The target was peptidyl-tRNA hydrolase from Myxobolidae, and the binder was a 125-residue nanobody. All structures and outcomes here were predicted computationally, and none was tested experimentally.

Target sequence: MCEKLVQYILLREDLIVSKSWTWGALIAQACHASTACIHTYYDDPYTMDYLMNLDHMTKIVLKLKDGDNLTQYENILDSRNLKYYSWIERPENIKTCLATKPYPKTMVQDIFRCLKLFN

Starting nanobody: EVQLVESGGGLVEAGGSLRLSCVASGLTIDNRFMAWFRQVPGQEREFVSHISPGGVYKYYADSVKGRFTISRDNAKNAMYLQMNELKPDDTAVYYCAAGRGPTRIGTEPSYYDFWGQGTQVTVSS

The two are predicted to dock like this:
Amino acid sequence: MCEKLVQYILLREDLIVSKSWTWGALIAQACHASTACIHTYYDDPYTMDYLMNLDHMTKIVLKLKDGDNLTQYENILDSRNLKYYSWIERPENIKTCLATKPYPKTMVQDIFRCLKLFN
Amino acid sequence: EVQLVESGGGLVEAGGSLRLSCVASGLTIDNRFMAWFRQVPGQEREFVSHISPGGVYKYYADSVKGRFTISRDNAKNAMYLQMNELKPDDTAVYYCAAGRGPTRIGTEPSYYDFWGQGTQVTVSS
Repeated sequence: MCEKLVQYILLREDLIVSKSWTWGALIAQACHASTACIHTYYDDPYTMDYLMNLDHMTKIVLKLKDGDNLTQYENILDSRNLKYYSWIERPENIKTCLATKPYPKTMVQDIFRCLKLFN
Repeated sequence: EVQLVESGGGLVEAGGSLRLSCVASGLTIDNRFMAWFRQVPGQEREFVSHISPGGVYKYYADSVKGRFTISRDNAKNAMYLQMNELKPDDTAVYYCAAGRGPTRIGTEPSYYDFWGQGTQVTVSS
């Protein structure tokens, strides 16, 4: 029986609402974080399994309120020894998006239960 | 020196269970497909099961599906085969095998670079 591997993408909503970023710029942040995370953890067994089935790569994109909310989740993931990549956008030098390493959904979903999908 | 060492074989009555272990040294298994093969004297090695580096993808030969369960513990550099509902036809030497990397997968022995010396499983009627 296969566990479903997912990559969680936590993306700051305030960039588009408060800081006048375009949707294209916001989407790029998620792409940056996802790509950087996969590259950073390329030799990790869950990343390897995730990449073996390219037709079924699942990503779950969730809203973060702001940069402090992003930091809150970094702290939670660190305390659980769970791996992620937080993208720092230049020239603004701010964290915009956090992507987890791929994990079985059941292993990590409890951490994110209070966050809403980015619809 | 690379070694794969199987253990847990033995004599068991039909319908019984055994758990095989494979412990690797001289290489880490966490970036490799790991597999079990078996061989009856005078025959080619037969694919039994393999497991992906993360343990998420498991594949079984039709003859053992539903009865055998492959698992791995990358922290212990080990792989396991839980064998339930054993039949006399399961009698063979069981081999642990390690693949070259995460993207070279298959059921033929040529996909596996490292092999253990085997452990005998004998199932009596």

The site comprised the target's helical residues P45, Y46, M48, D49 and M52, and loop residues E3, L5, Y42, D43, N53 and P104. Numbering runs sequentially along each chain, without an antibody scheme. Every change was made in the nanobody, and each mutant was compared with the parent sequence, the best design up to that point.

## Mutant 1: D30E and V56Y

With D30E in CDR1 and V56Y in CDR2, predicted binding was sharply reduced. D30 had rested on target P45, and V56 on target L5 and D49, with a backbone hydrogen bond to D49. The mutant could not be placed reliably, leaving the responsible change unclear.

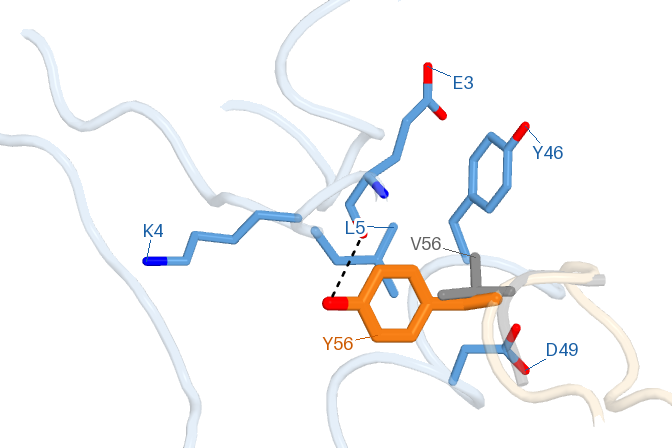
V56Y near target L5, Y46 and D49, with the old side chain gray, the new one orange and target residues blue. These views use one predicted model apiece and draw its polar contacts as dashes; a bond that most other predictions lack is treated as absent in the text.

## Mutant 2: G54A and T103R

G54A in CDR2 and T103R in CDR3 improved the modelled interface. A54 kept glycine's backbone hydrogen bond to target D49 and added packing against P45, Y46 and D49. Where T103 had made no lasting contact, the longer arginine reached target M48 and Y42, hydrogen bonding to the tyrosine, including its backbone. Either change could have contributed, and both entered the parent sequence.

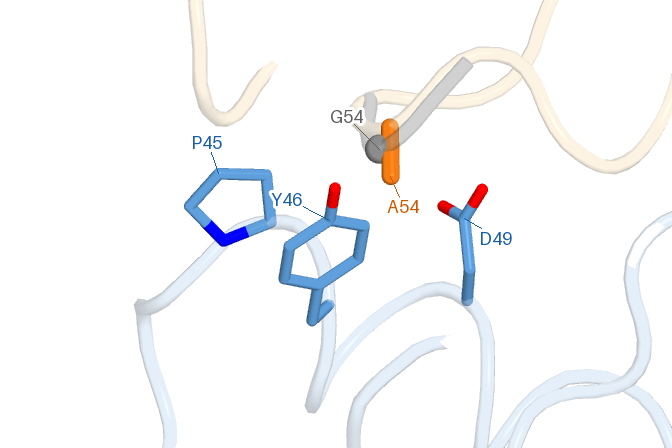
G54A beside target P45, Y46 and D49.

## Mutant 3: V56Y

V56Y alone came out ahead in the prediction and was carried forward. Tyrosine preserved valine's contacts with target L5 and D49, and its greater reach added packing on E3 and a hydrogen bond to the E3 backbone. The loss in mutant 1 therefore probably reflected D30E or the earlier background.

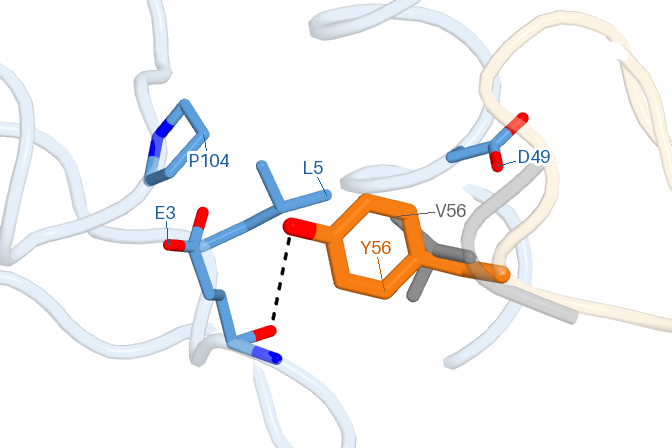
V56Y among target E3, L5, D49 and P104.

## Mutant 4: N31F

N31F in CDR1 gave a predicted loss. Asparagine had grazed target D43, P45 and M48, while phenylalanine only brushed D43 and M48. The ring apparently found nowhere to settle, and new packing between nanobody Y56 and target Y46 did not compensate.

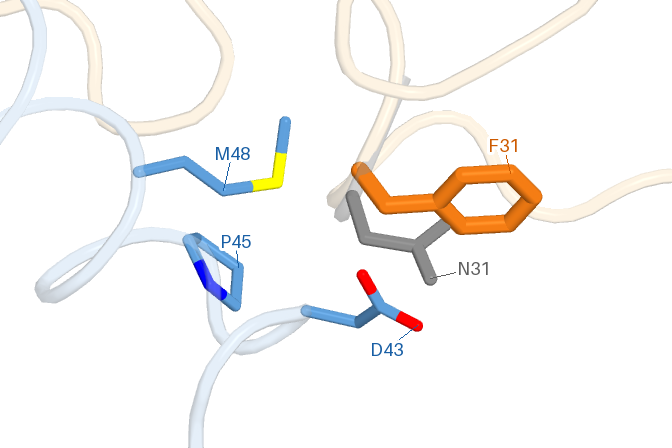
N31F near target D43, P45 and M48.

## Mutant 5: F33V and Y57F

Under F33V in CDR1 and Y57F in CDR2, the modelled interface deteriorated. Valine lost F33's contact with target M52, although nanobody S52 now touched that methionine. F57 covered target D49, M52 and N53 just as tyrosine had, making position 33 the likelier cause.

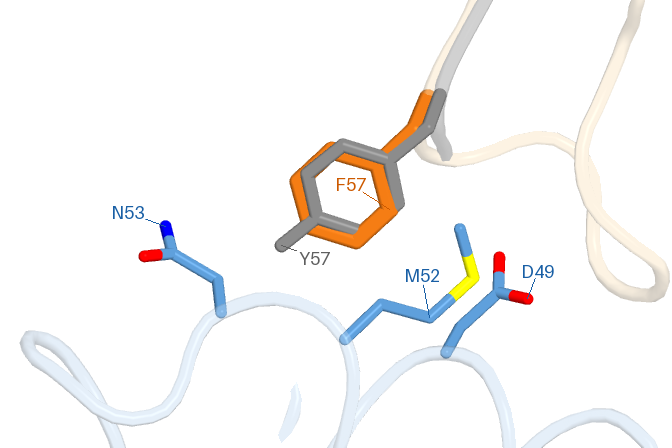
Y57F beside target D49, M52 and N53.

## Mutant 6: F33P and S52A

F33P with the CDR2 change S52A came out far behind in the prediction. Proline lost hold of target M52, and alanine, lacking a hydroxyl, replaced serine's hydrogen bond to target D49 with packing alone. Nanobody Y56 and Y57 gained contacts, but the D30 contact with target P45 and the Y56 hydrogen bond to target E3 disappeared, suggesting a wider shift.

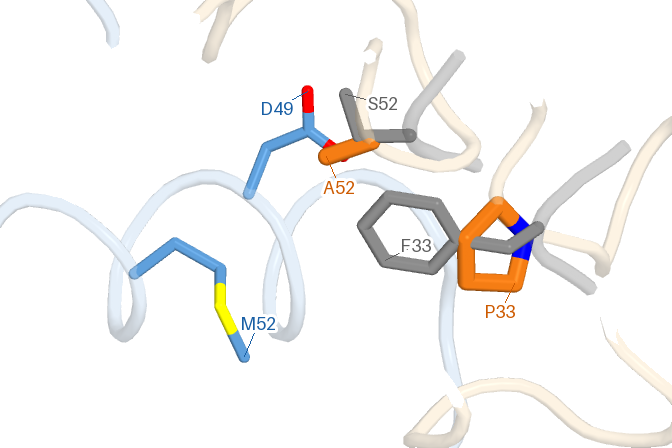
S52A and F33P with target D49 and M52.

## Mutant 7: N31I and Y59V

N31I and, in CDR2, Y59V produced a large predicted loss. Isoleucine skimmed target D43 and M48 but no longer P45, and valine gave up Y59's faint contact with target M52. Such marginal differences did not explain the size of the effect.

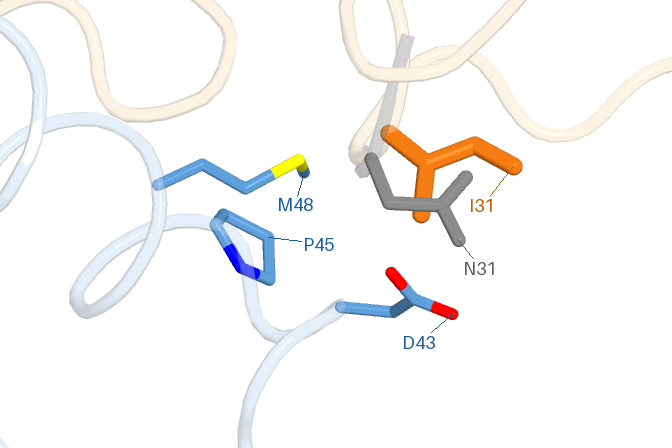
N31I near target D43, P45 and M48.

## Mutant 8: G55Y and Y57F

Predicted binding was reduced by G55Y and Y57F, both in CDR2. Y55 retained the backbone hydrogen bond to target D49, and F57 still lay against D49, M52 and N53. The contacts offered no explanation, though the loop may have needed glycine's flexibility or the hydroxyl of Y57.

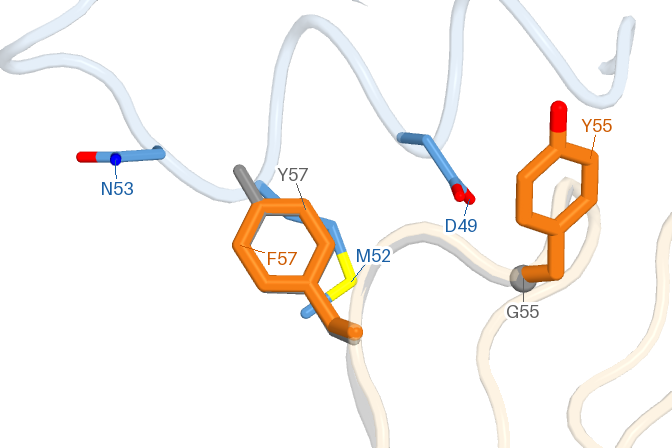
Y57F and G55Y with target D49, M52 and N53.

## Mutant 9: P53Q

The modelled interface deteriorated severely with P53Q in CDR2. Proline had sat against target P45 and M48, whereas the mutant had no dependable placement. A compact, nonpolar ring probably suited this hydrophobic patch and braced the loop better than a flexible, polar glutamine.

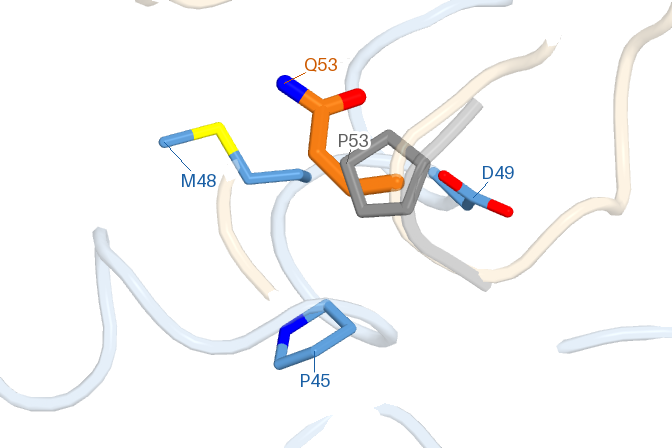
P53Q near target P45, M48 and D49.

## Mutant 10: Y56F

Y56F left predicted binding essentially unchanged, and the parent sequence kept tyrosine. Phenylalanine lost the hydrogen bond to the target's E3 backbone, retained the other contacts with E3, L5 and D49, and added Y46. The aromatic ring seemed to matter more than its hydroxyl.

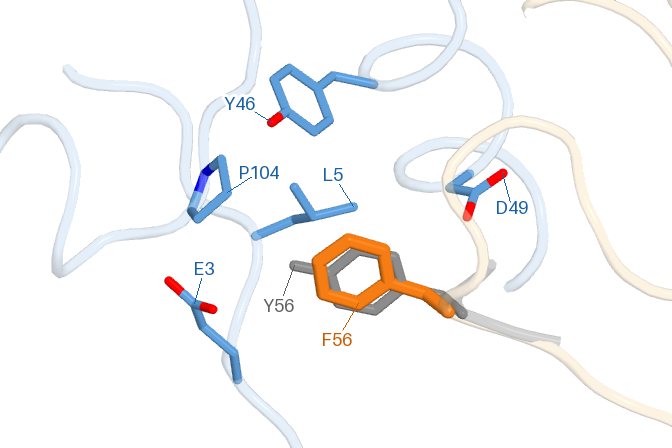
Y56F among target E3, L5, Y46, D49 and P104.

## Mutant 11: G55R and Y56N

Combining G55R and Y56N greatly reduced predicted binding. Both original residues had hydrogen bonded to target D49 through their backbones, and Y56 had also covered E3 and L5. No reliable arrangement emerged for the mutant. Losing the ring, crowding the glycine position, or both could have been responsible.

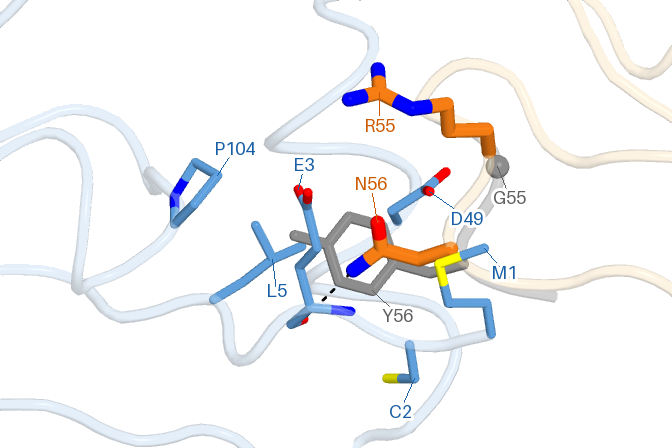
Y56N and G55R near target E3, L5, D49 and P104.

## Mutant 12: F33N and I105P

F33N with I105P in CDR3 came out behind in the prediction. Asparagine only grazed target M52, which F33 had packed against. Proline engaged M52 more than isoleucine had, and nanobody S52 and P102 gained contacts. However, D30 lost its packing on target P45, and R103 its packing on target Y42. Covering M52 from other positions apparently did not offset these losses.

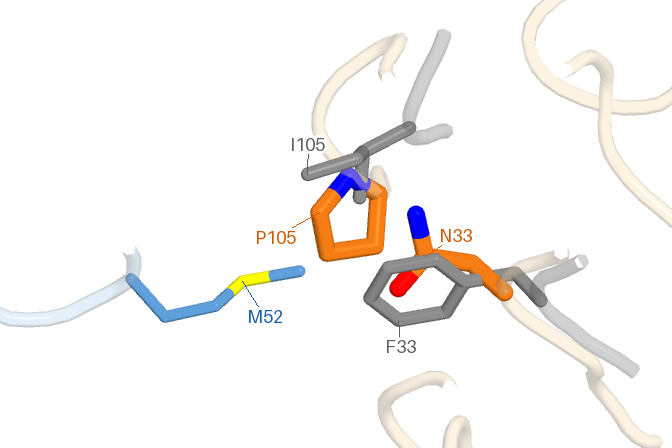
F33N and I105P around target M52.

## Mutant 13: N31K and R103K

A large predicted loss followed N31K and R103K. K31 turned asparagine's glancing contacts into packing on target D43 and M48 and a salt bridge with D43, while nanobody Y56 reached target Y46. K103, however, lost arginine's packing on target Y42. Arginine's flat guanidinium group may have suited that ring better, though neither change was tested alone.

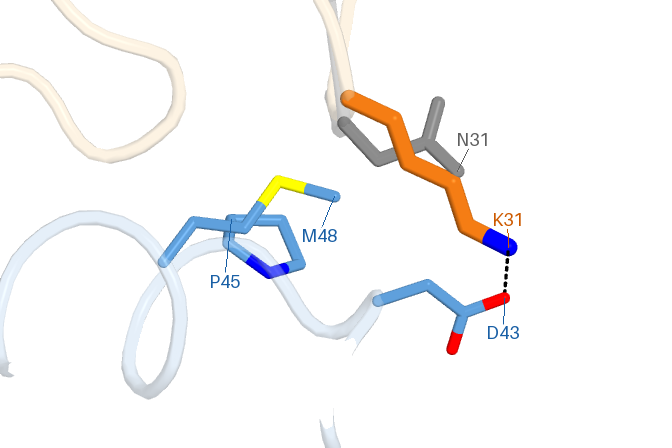
N31K beside target D43, P45 and M48.

## Mutant 14: N31Y and R103P

N31Y plus R103P fell far behind in the prediction. N31 had lightly touched target D43, P45 and M48, and R103 had leaned on Y42, but the mutant's position was uncertain. Proline presumably lacked arginine's reach, and tyrosine may have fitted poorly at position 31, as phenylalanine appeared to.

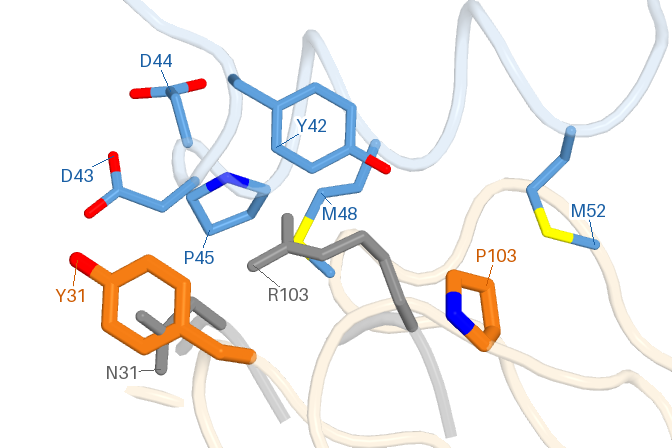
R103P and N31Y near target Y42, D43, P45 and M48.

## Mutant 15: F33V

On its own, F33V reduced predicted binding. Valine again lost contact with target M52, and although nanobody S52 picked it up, Y56 lost its hydrogen bond to target E3. This change could thus account for the loss in mutant 5, plausibly because methionine packs well against an aromatic face.

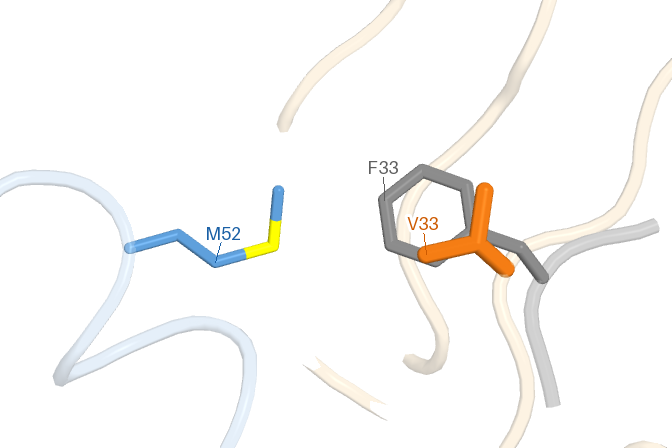
F33V beside target M52.

## Mutant 16: Y56F and P102D

Y56F with P102D in CDR3 brought a predicted gain, and both changes were kept. F56 again exchanged the hydrogen bond to target E3 for packing on Y46, and nanobody S52 gained contact with target M52. Aspartate made no persistent contact where proline had touched target D43 and M48. Since Y56F alone had been neutral, the gain pointed to P102D or the pairing, perhaps through an altered CDR3 conformation. The changed residues' own contacts did not explain it.

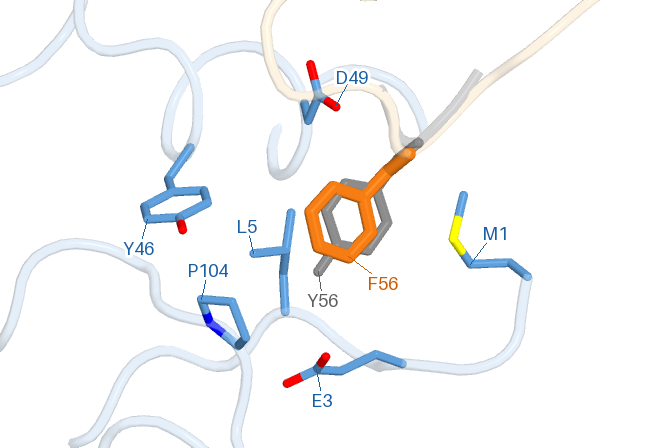
Y56F among target E3, L5, Y46, D49 and P104.

## What the predictions favored

Mutant 16 was the best design, carrying G54A, V56F, P102D and T103R relative to the start. It came out far ahead of the starting nanobody in the prediction, with a confidently modelled interface.

Final sequence: EVQLVESGGGLVEAGGSLRLSCVASGLTIDNRFMAWFRQVPGQEREFVSHISPAGFYKYYADSVKGRFTISRDNAKNAMYLQMNELKPDDTAVYYCAAGRGDRRIGTEPSYYDFWGQGTQVTVSS

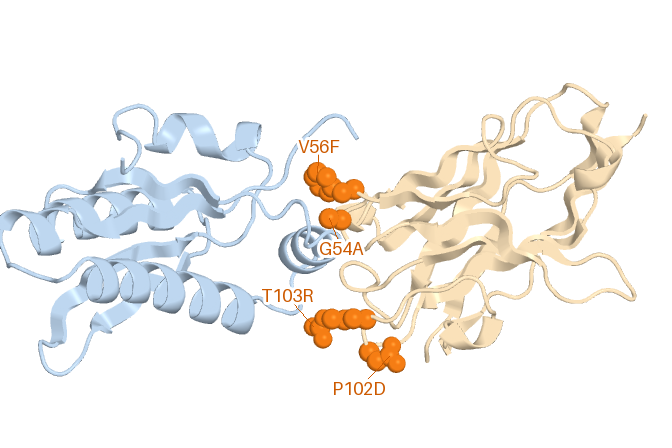
The final complex, with the target pale blue, the nanobody pale orange and side chains that differ from the start as orange spheres.

The predictions favored a CDR2 that held target D49 through the S52 hydroxyl and the backbones of A54, G55 and F56. Compact P53 and A54 together covered target P45, Y46 and M48. Position 56 suited an aromatic ring, tyrosine or phenylalanine, against target E3 and L5, while Y57 covered target D49, M52 and N53.

In CDR1, the preferred residues were aromatic F33 on target M52 and D30 on target P45. In CDR3, the favored pair was D102 and the long, positively charged R103, which in the final model packed on target Y42 and M48, hydrogen bonded to the Y42 backbone and formed a salt bridge with D43.

The clearest changes to avoid were glutamine at nanobody position 53, valine at 33 and phenylalanine at 31. Other replacements at 31 and 33, bulky residues at 55, and the loss of D30, S52 or R103 were also disfavored in the predictions, though only in combination with other changes.